# Mutating a nanobody against a RelE/ParE family toxin

The site posed a problem of mixed chemistry: a binder had to cover hydrophobic side chains on helices and a neighbouring strand while accommodating the arginines, glutamates and asparagine around them. The target was a type II toxin-antitoxin system RelE/ParE family toxin from Pseudonocardiales, and the binder was a 124-residue nanobody.

Target sequence: MTYKIEVDPEARDQIRGLPPALLNALGEVMSMLELTPWHGAPFVAANPDGSVRQIVFGHGGTTVVVYMILEHQLRVDVLKVMWVG

Starting nanobody: QVQLVESGGGLVQAGDSLRLACAASGIAFRNLVIGWFRQAPGKEREYIARIRDKETNTYYADSVKGRYTISRDNAKNTAYLQMNSLKPEDTANYYCAAELNFFSATDEDEYDYWGQGTQVTVSS

In silico complex, binder last:
């Protein structure tokens, strides 16, 4: 059982702007999203069961992927990738 | 920096075979979809083949289907284009191109990374 990943246009632009090391790290995150997307942290701490999740990745925790789980459709929509570098 | 370098071009006779290679650096190869394009002098660039992963997902243009085979070796960060039964009309500059495997794109206009090209000349 795997989730289908869709990437919103804004996130596509953000991903294209990442340096190669972060693209490699993102590849590992994408693999995890296909299998266990609920392991990400809630995007809004006050809504711990919310479908909008986030994962911090990259050396020093400088990059965040924000995504939404559409459980009924077995789909994950990647909404943003933010690099604070 | 993501870089693609083609090699293996040259001058061959009609009916010969030739194998092109596309070496990638700067990113894990599994994160790339690899395509091959060619451009003959004075003509528009032609999309001729694509491979998304090693096992299942290839496409070929009708002009080369049955004669060309695309493959990849992720351990060597290299894709290959085996070209058989070459014809003079296959003469072109051949380009390797890549896009991130994160997107569900099949359009050749979405390829973000391009090699410099390698010339293939097929004489009669």
């Amino acid at each position: 059982m795997t989730y289908k990943i869709e990437v919103d246009p804004e996130a596509r632009d953000q991903i294209r702007g990442l340096p190669p090391a972060l693209l490699n790290a993102l590849g590992e995150v994408m693999s995890m999203l296909e299998l266990t997307p609920w392991h990400g942290a809630p995007f809004v701490a006050a809504n711990p069961d919310g479908s909008v999740r986030q994962i911090v990745f990259g050396h020093g925790g400088t990059t965040v992927v924000v995504y939404m789980i559409l459980e009924h459709q077995l789909r994950v929509d990647v909404l943003k990738v933010m690099w604070v570098g | 920096q993501v870089q693609l370098v083609e090699s293996g071009g040259g001058l061959v006779q009609a009916g010969d075979s030739l194998r092109l290679a596309c070496a990638a650096s700067g990113i894990a190869f599994r994160n790339l979809v690899i395509g091959w394009f060619r451009q003959a002098p004075g003509k528009e660039r032609e999309y001729i083949a694509r491979i998304r992963d090693k096992e299942t997902n290839t496409y070929y243009a009708d002009s080369v289907k049955g004669r060309y085979t695309i493959s990849r070796d992720n351990a060597k960060n290299t894709a290959y284009l085996q070209m058989n039964s070459l014809k003079p009309e296959d003469t072109a500059n051949y380009y390797c191109a890549a896009e991130l495997n994160f997107f569900s794109a099949t359009d050749e206009d979405e390829y973000d990374y391009w090699g410099q090209g390698t010339q293939v000349t097929v004489s009669s």

Every structure and binding outcome described here came from computational prediction, and none was measured. Numbering runs sequentially along each chain rather than following an antibody scheme.

In the starting model, the nanobody's CDR3 laid F102 against target I15, L23, L26, G27 and M30, and F103 against target V7, R12, I15 and R16. From the same loop, E110 and D112 formed salt bridges with target R16, and L100 leaned on target L23. In CDR1, I27 also met target L23, the A28 backbone hydrogen-bonded to target N24, and R30 paired with target E28. A script chose the mutations, all in the nanobody, and applied them to the best design so far, the incumbent.

1. The mutant with F to I at position 102, F to Y at position 103 and E to Q at position 110 was predicted to bind far worse than the incumbent. It could not be placed reliably on the target. The mutations removed a ring from the hydrophobic patch, added a hydroxyl to the ring beside target V7 and I15, and neutralized a partner of target R16. Any of these could have contributed.

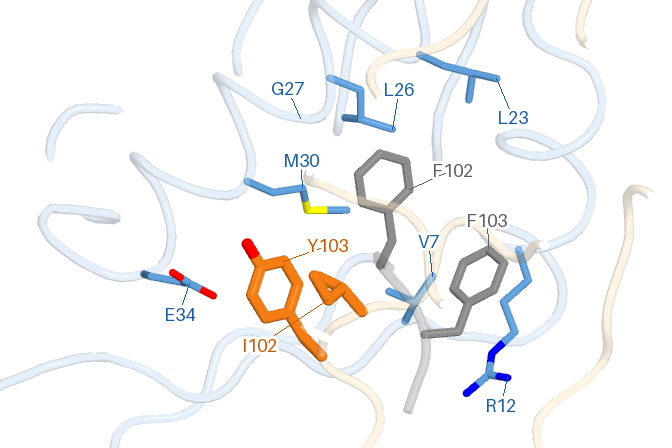
F to I at position 102 and F to Y at position 103, laid onto the incumbent's pose near target V7, R12, L23 and M30, with old side chains gray, new ones orange and target residues blue. Only one of the repeated predictions is pictured each time, with dashes for its possible hydrogen bonds; the discussion ignores those that don't recur across predictions.

2. The takeaway for I to R at position 27, R to H at position 30 and F to L at position 103 was that predicted binding deteriorated. No dependable pose emerged. A charge had replaced the hydrocarbon against target L23, a mostly neutral histidine had replaced the partner of target E28, and leucine offered target V7 and I15 less surface. Their effects could not be separated.

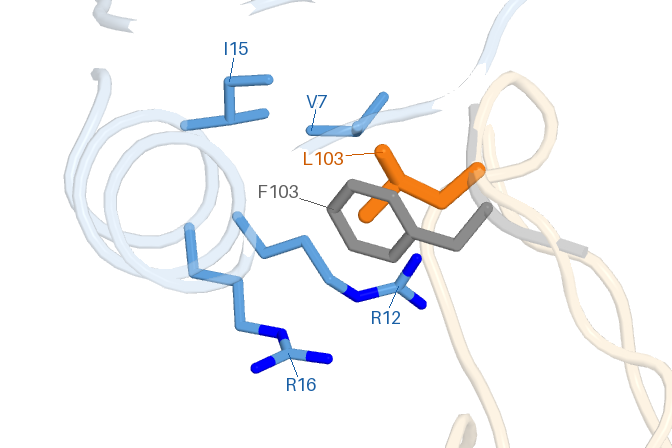
F to L at position 103, with target V7, R12, I15 and R16.

3. As far as modelled binding went, G to Q at position 26 was detrimental. The glycine had only grazed target P20, and the mutant's placement was uncertain, so contacts did not explain the loss. Perhaps CDR1 needed glycine's small size or backbone freedom there.

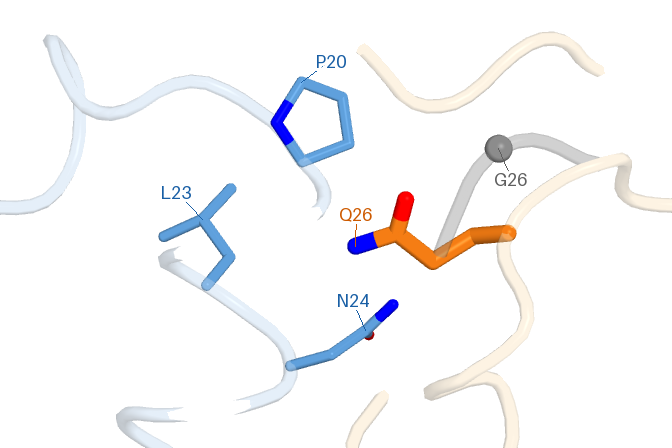
G to Q at position 26, laid onto the incumbent's pose beside target P20, L23 and N24.

4. With R to N at position 30 and F to H at position 102, computed binding fell far below the incumbent's. The mutant found no convincing position on the toxin. Asparagine could not reproduce the salt bridge to target E28, and histidine brought a smaller, polar ring to the patch around target L26 and M30, so both were plausible liabilities.

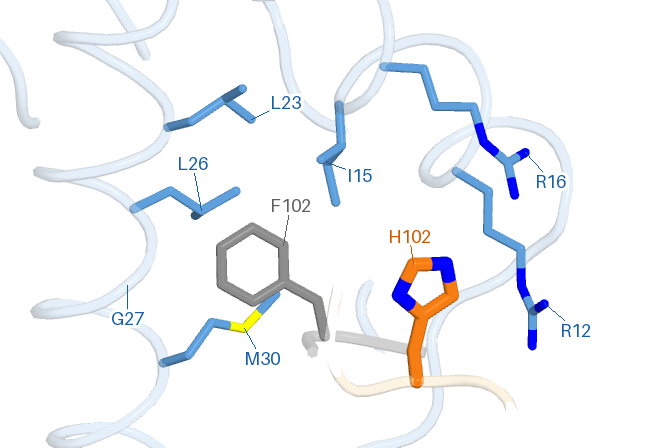
F to H at position 102, laid onto the incumbent's pose near target I15, L23, L26, G27 and M30.

5. For G to V at position 26, F to Y at position 102 and F to T at position 103, the upshot was a large deterioration in predicted binding. The pose was unreliable. Valine may have constrained the loop near target P20, tyrosine's hydroxyl may have lacked a partner in the hydrophobic patch, and threonine probably could not span the surface from target V7 to R16.

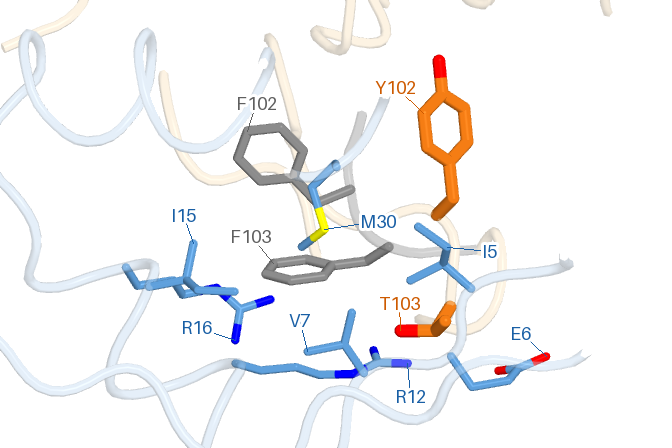
F to Y at position 102 and F to T at position 103, laid onto the incumbent's pose near target I5, V7, R12, I15 and M30.

6. In terms of expected binding, E to D at position 110 was neutral. The shorter acid lost its salt bridge to target R16 and only brushed target R12. Meanwhile binder E99 paired with target R16 and binder L100 settled against it, which probably compensated. The starting design remained the incumbent.

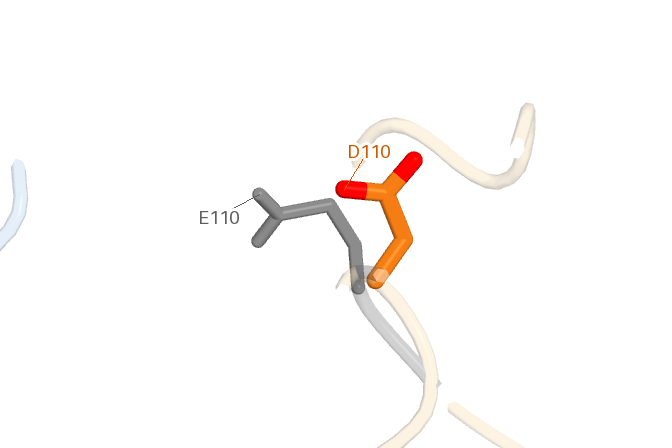
E to D at position 110, with the old binder laid onto the new pose and no target residue close enough to draw.

7. The mutant with A to V at position 28 paralleled the incumbent in predicted binding. Valine kept the backbone hydrogen bond to target N24, as a main-chain interaction would allow, and added packing against that residue. The extra contact brought no clear gain, and the mutation was not kept.

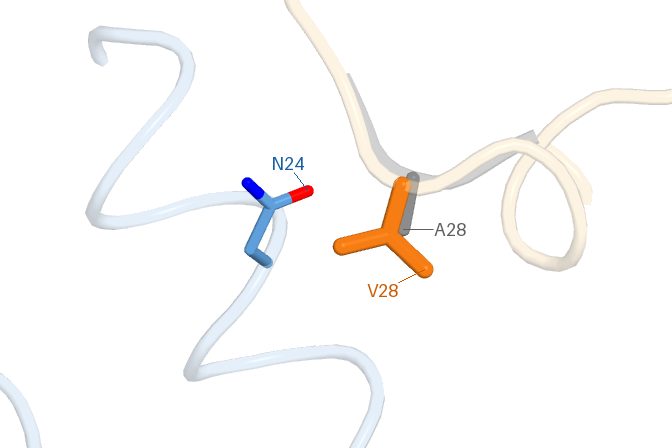
A to V at position 28, beside target N24.

8. The takeaway for I to T at position 27, D to T at position 112 and Y to M at position 113 was that computed binding held steady. The pose shifted. Binder T27 only skimmed target L23, T112 gave up the salt bridge and packing with target R16, and M113 lost the tyrosine's faint contact with target L23. The links from binder A28 to target N24 and from binder E110 to target R16 also went. In exchange, binder E99 paired with target R16, and binder L100 rested on target I15 and R16. These contacts seemed interchangeable, and the incumbent stayed.

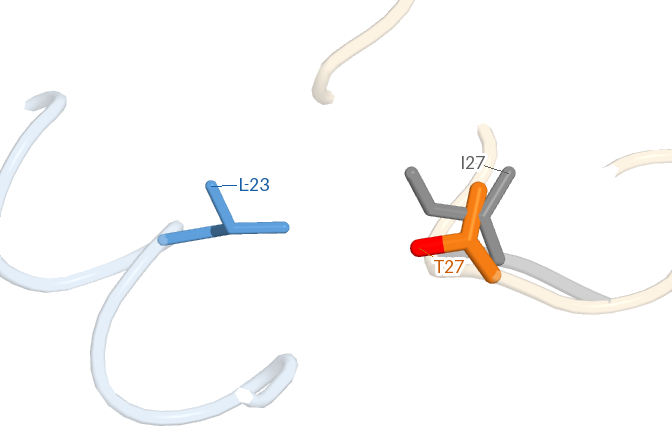
I to T at position 27 beside target L23, with the old binder laid onto the new pose.

9. As far as predicted binding went, N to F at position 31, F to D at position 102 and F to N at position 103 were together detrimental. Binder N31 had lightly touched target L23, N24 and G27, but without a trustworthy pose its replacement could not be assessed. Trading both CDR3 rings for short polar groups, which are costly to bury against hydrocarbon, was the likelier problem.

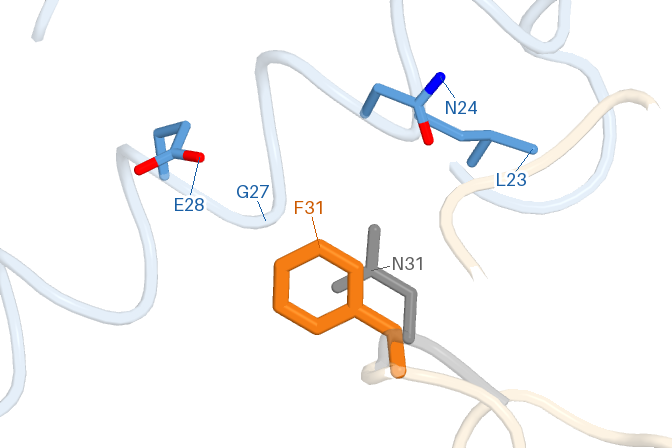
N to F at position 31, laid onto the incumbent's pose near target L23, N24, G27 and E28.

10. The mutant with only F to H at position 102 underperformed the incumbent in modelled binding. Packing against target I15, L23, L26, G27 and M30 gave way to an uncertain pose, suggesting that the position needed size or hydrophobicity beyond a mere aromatic ring. The loss was milder than in mutant 4, hinting that removing binder R30 had carried its own cost.

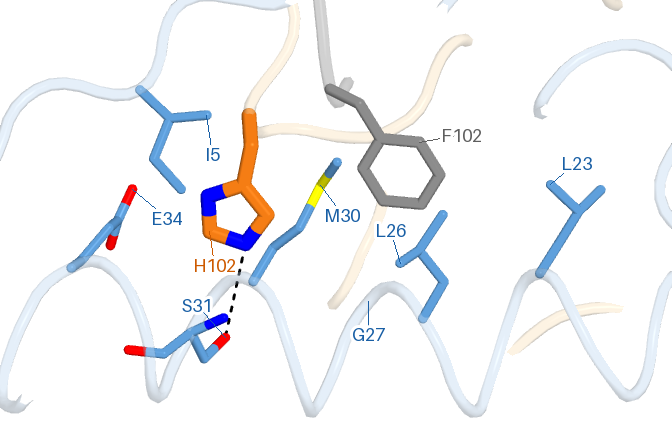
F to H at position 102, with target I5, L23, L26, G27, M30 and E34.

11. For N to F at position 31 and V to T at position 33, the upshot was that predicted binding improved. Where asparagine had made glancing contacts, binder F31 packed against target N24 and G27. A helical glycine leaves backbone exposed for a flat ring to cover. Position 33 made no lasting contact before or after, so the phenylalanine was the likelier cause, though it was never tested alone. Both mutations entered the incumbent.

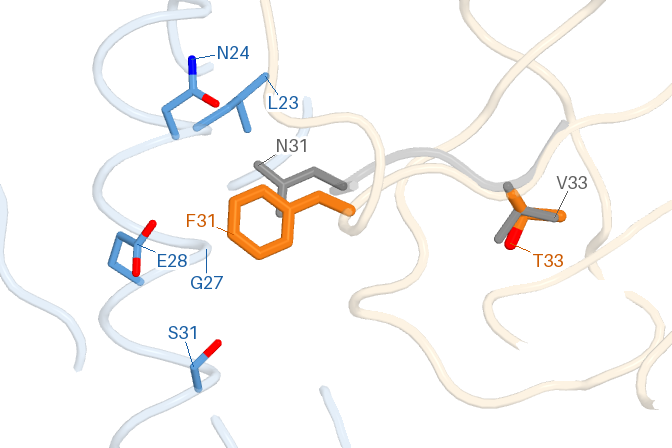
N to F at position 31 and V to T at position 33, with target L23, N24, G27, E28 and S31.

12. In terms of computed binding, F to W at position 102 was beneficial. Tryptophan retained target L26, G27 and M30 but let go of I15. Elsewhere, binder F103 gained a backbone hydrogen bond to target R12, and binder D112 packed against target R16. The larger, mostly hydrophobic ring may have filled the patch better and reseated the loop. This mutant became the incumbent.

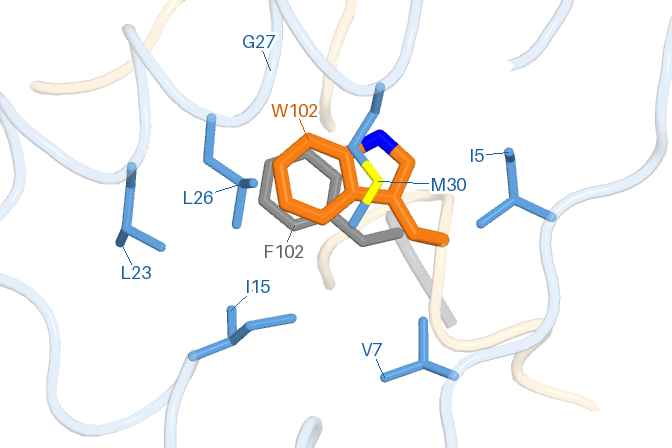
F to W at position 102, with target I5, V7, I15, L23, L26, G27 and M30.

13. The mutant with D to A at position 112 was predicted to bind about as well as the incumbent. Alanine surrendered the salt bridge and packing with target R16, scarcely reaching it. Exposed ion pairs often yield little because water competes for both charges, and binder E99 offered that arginine another partner. The incumbent kept its aspartate.

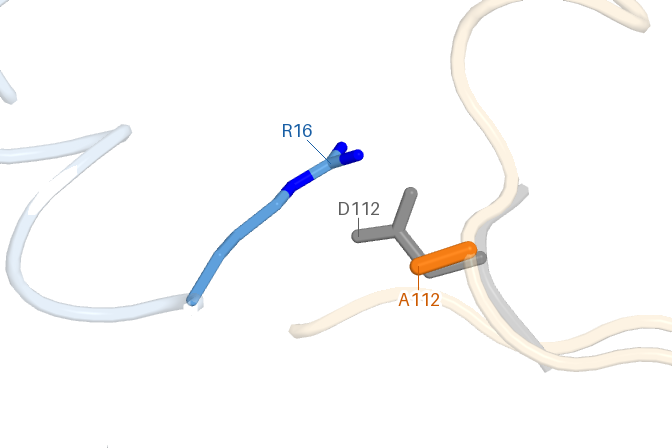
D to A at position 112, beside target R16.

14. The takeaway for A to P at position 28 was that modelled binding deteriorated. The backbone hydrogen bond to target N24 disappeared, leaving faint contact with target L23 and N24. Unlike alanine or valine, proline has no amide hydrogen to donate. Mutant 8 had lost the same bond without a net penalty, however, so proline's restriction of the loop may also have mattered.

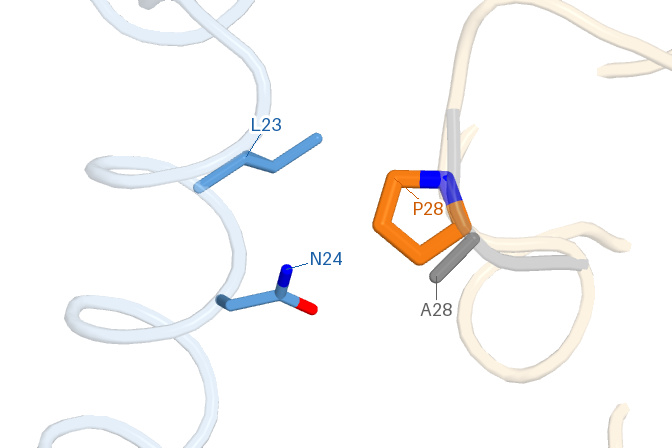
A to P at position 28 beside target L23 and N24, with the old binder laid onto the new pose.

15. As far as expected binding went, A to P at position 28, K to D at position 54 and D to S at position 107 were detrimental. Proline again replaced the bond to target N24, this time with packing against target P20 and L23, while the other mutated positions stayed off the interface. Binder R30 gained a hydrogen bond to target N24, and binder F31 and W102 reached target L23 and I15 respectively, but binder F103 lost its bond to target R12. The added contacts apparently could not offset the proline.

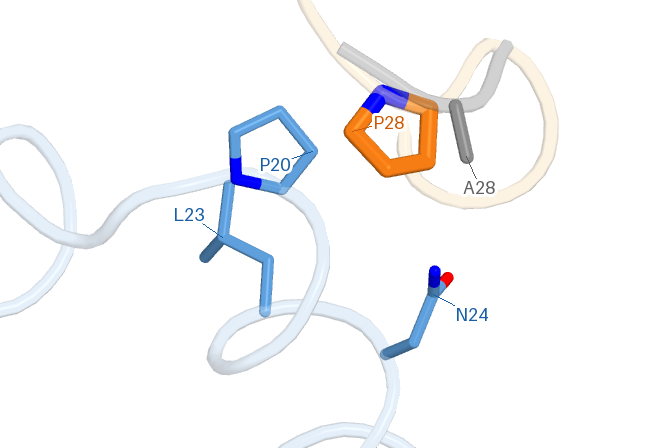
A to P at position 28 beside target P20, L23 and N24, with the old binder laid onto the new pose.

16. The mutant with R to S at position 52, E to V at position 99 and E to D at position 110 outperformed the incumbent in predicted binding. Binder E99 had been paired with target R16, and binder E110 by now with target R12. Both salt bridges went: the valine only brushed target R12, and the aspartate made a backbone hydrogen bond to it. Position 52 had no stable contact either way. Binder W102 left target L26, packed against target I5 and hydrogen-bonded to target E34, presumably through its indole NH, while binder F103 lost its bond to target R12. The reseated tryptophan may have explained the gain, but no single mutation could be credited. All three were carried forward.

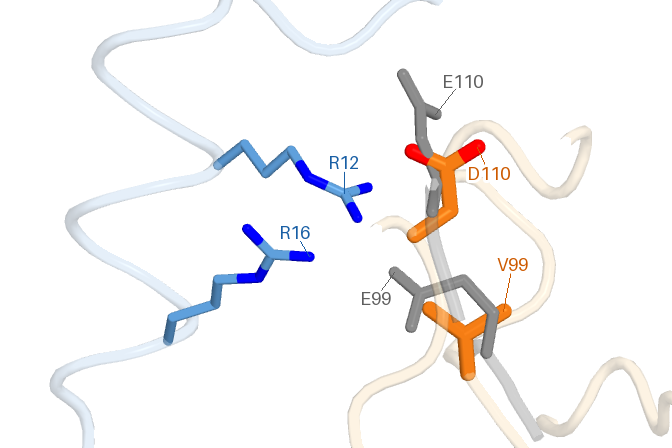
E to D at position 110 and E to V at position 99, with target R12 and R16.

17. For F to L at position 29, the upshot was that computed binding improved. Neither side chain held any contact with the target, and binder D110 lost its backbone hydrogen bond to target R12, so contacts did not explain the gain. Leucine may have altered how CDR1 sat against the nanobody's own core. The mutation was kept.

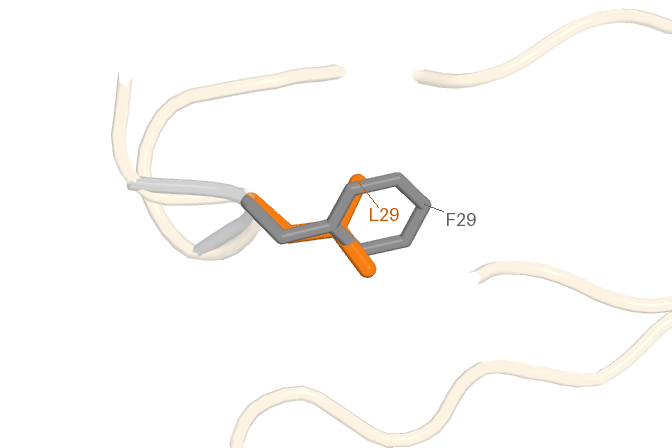
F to L at position 29, with no target residue close enough to draw.

Mutant 17 was the best design overall, with a confidently modelled interface and predicted binding far better than the start's. It carried L29, F31, T33, S52, V99, W102 and D110.

Final nanobody: QVQLVESGGGLVQAGDSLRLACAASGIALRFLTIGWFRQAPGKEREYIARISDKETNTYYADSVKGRYTISRDNAKNTAYLQMNSLKPEDTANYYCAAVLNWFSATDEDDYDYWGQGTQVTVSS

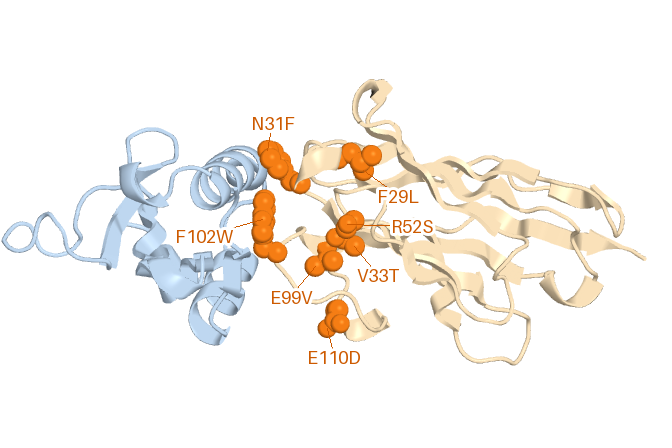
The whole final complex, with the target pale blue, the binder pale orange and side chains that differ from the start as orange spheres.

For this target, the predictions favored an interface built on large aromatic side chains. Binder position 102 did best as tryptophan, which finally lay against target I5, G27, M30 and E34 and hydrogen-bonded to that glutamate. Binder F103 covered target V7, R12 and I15, and every mutant replacing it fared worse, though always alongside other mutations. Binder F31, which arrived with T33, covered target N24, G27 and E28.

Around those rings, the favored design had backbone hydrogen bonds from binder G26 and A28 to target N24, and salt bridges from binder R30 to target E28 and from binder D112 to target R16. The CDR3 acids appeared replaceable, whereas position 29 preferred leucine to phenylalanine without touching the target. The predictions argued against small or polar residues at positions 102 and, less certainly, 103, against proline at 28, and against giving up the glycine at 26 or, more tentatively, the arginine at 30.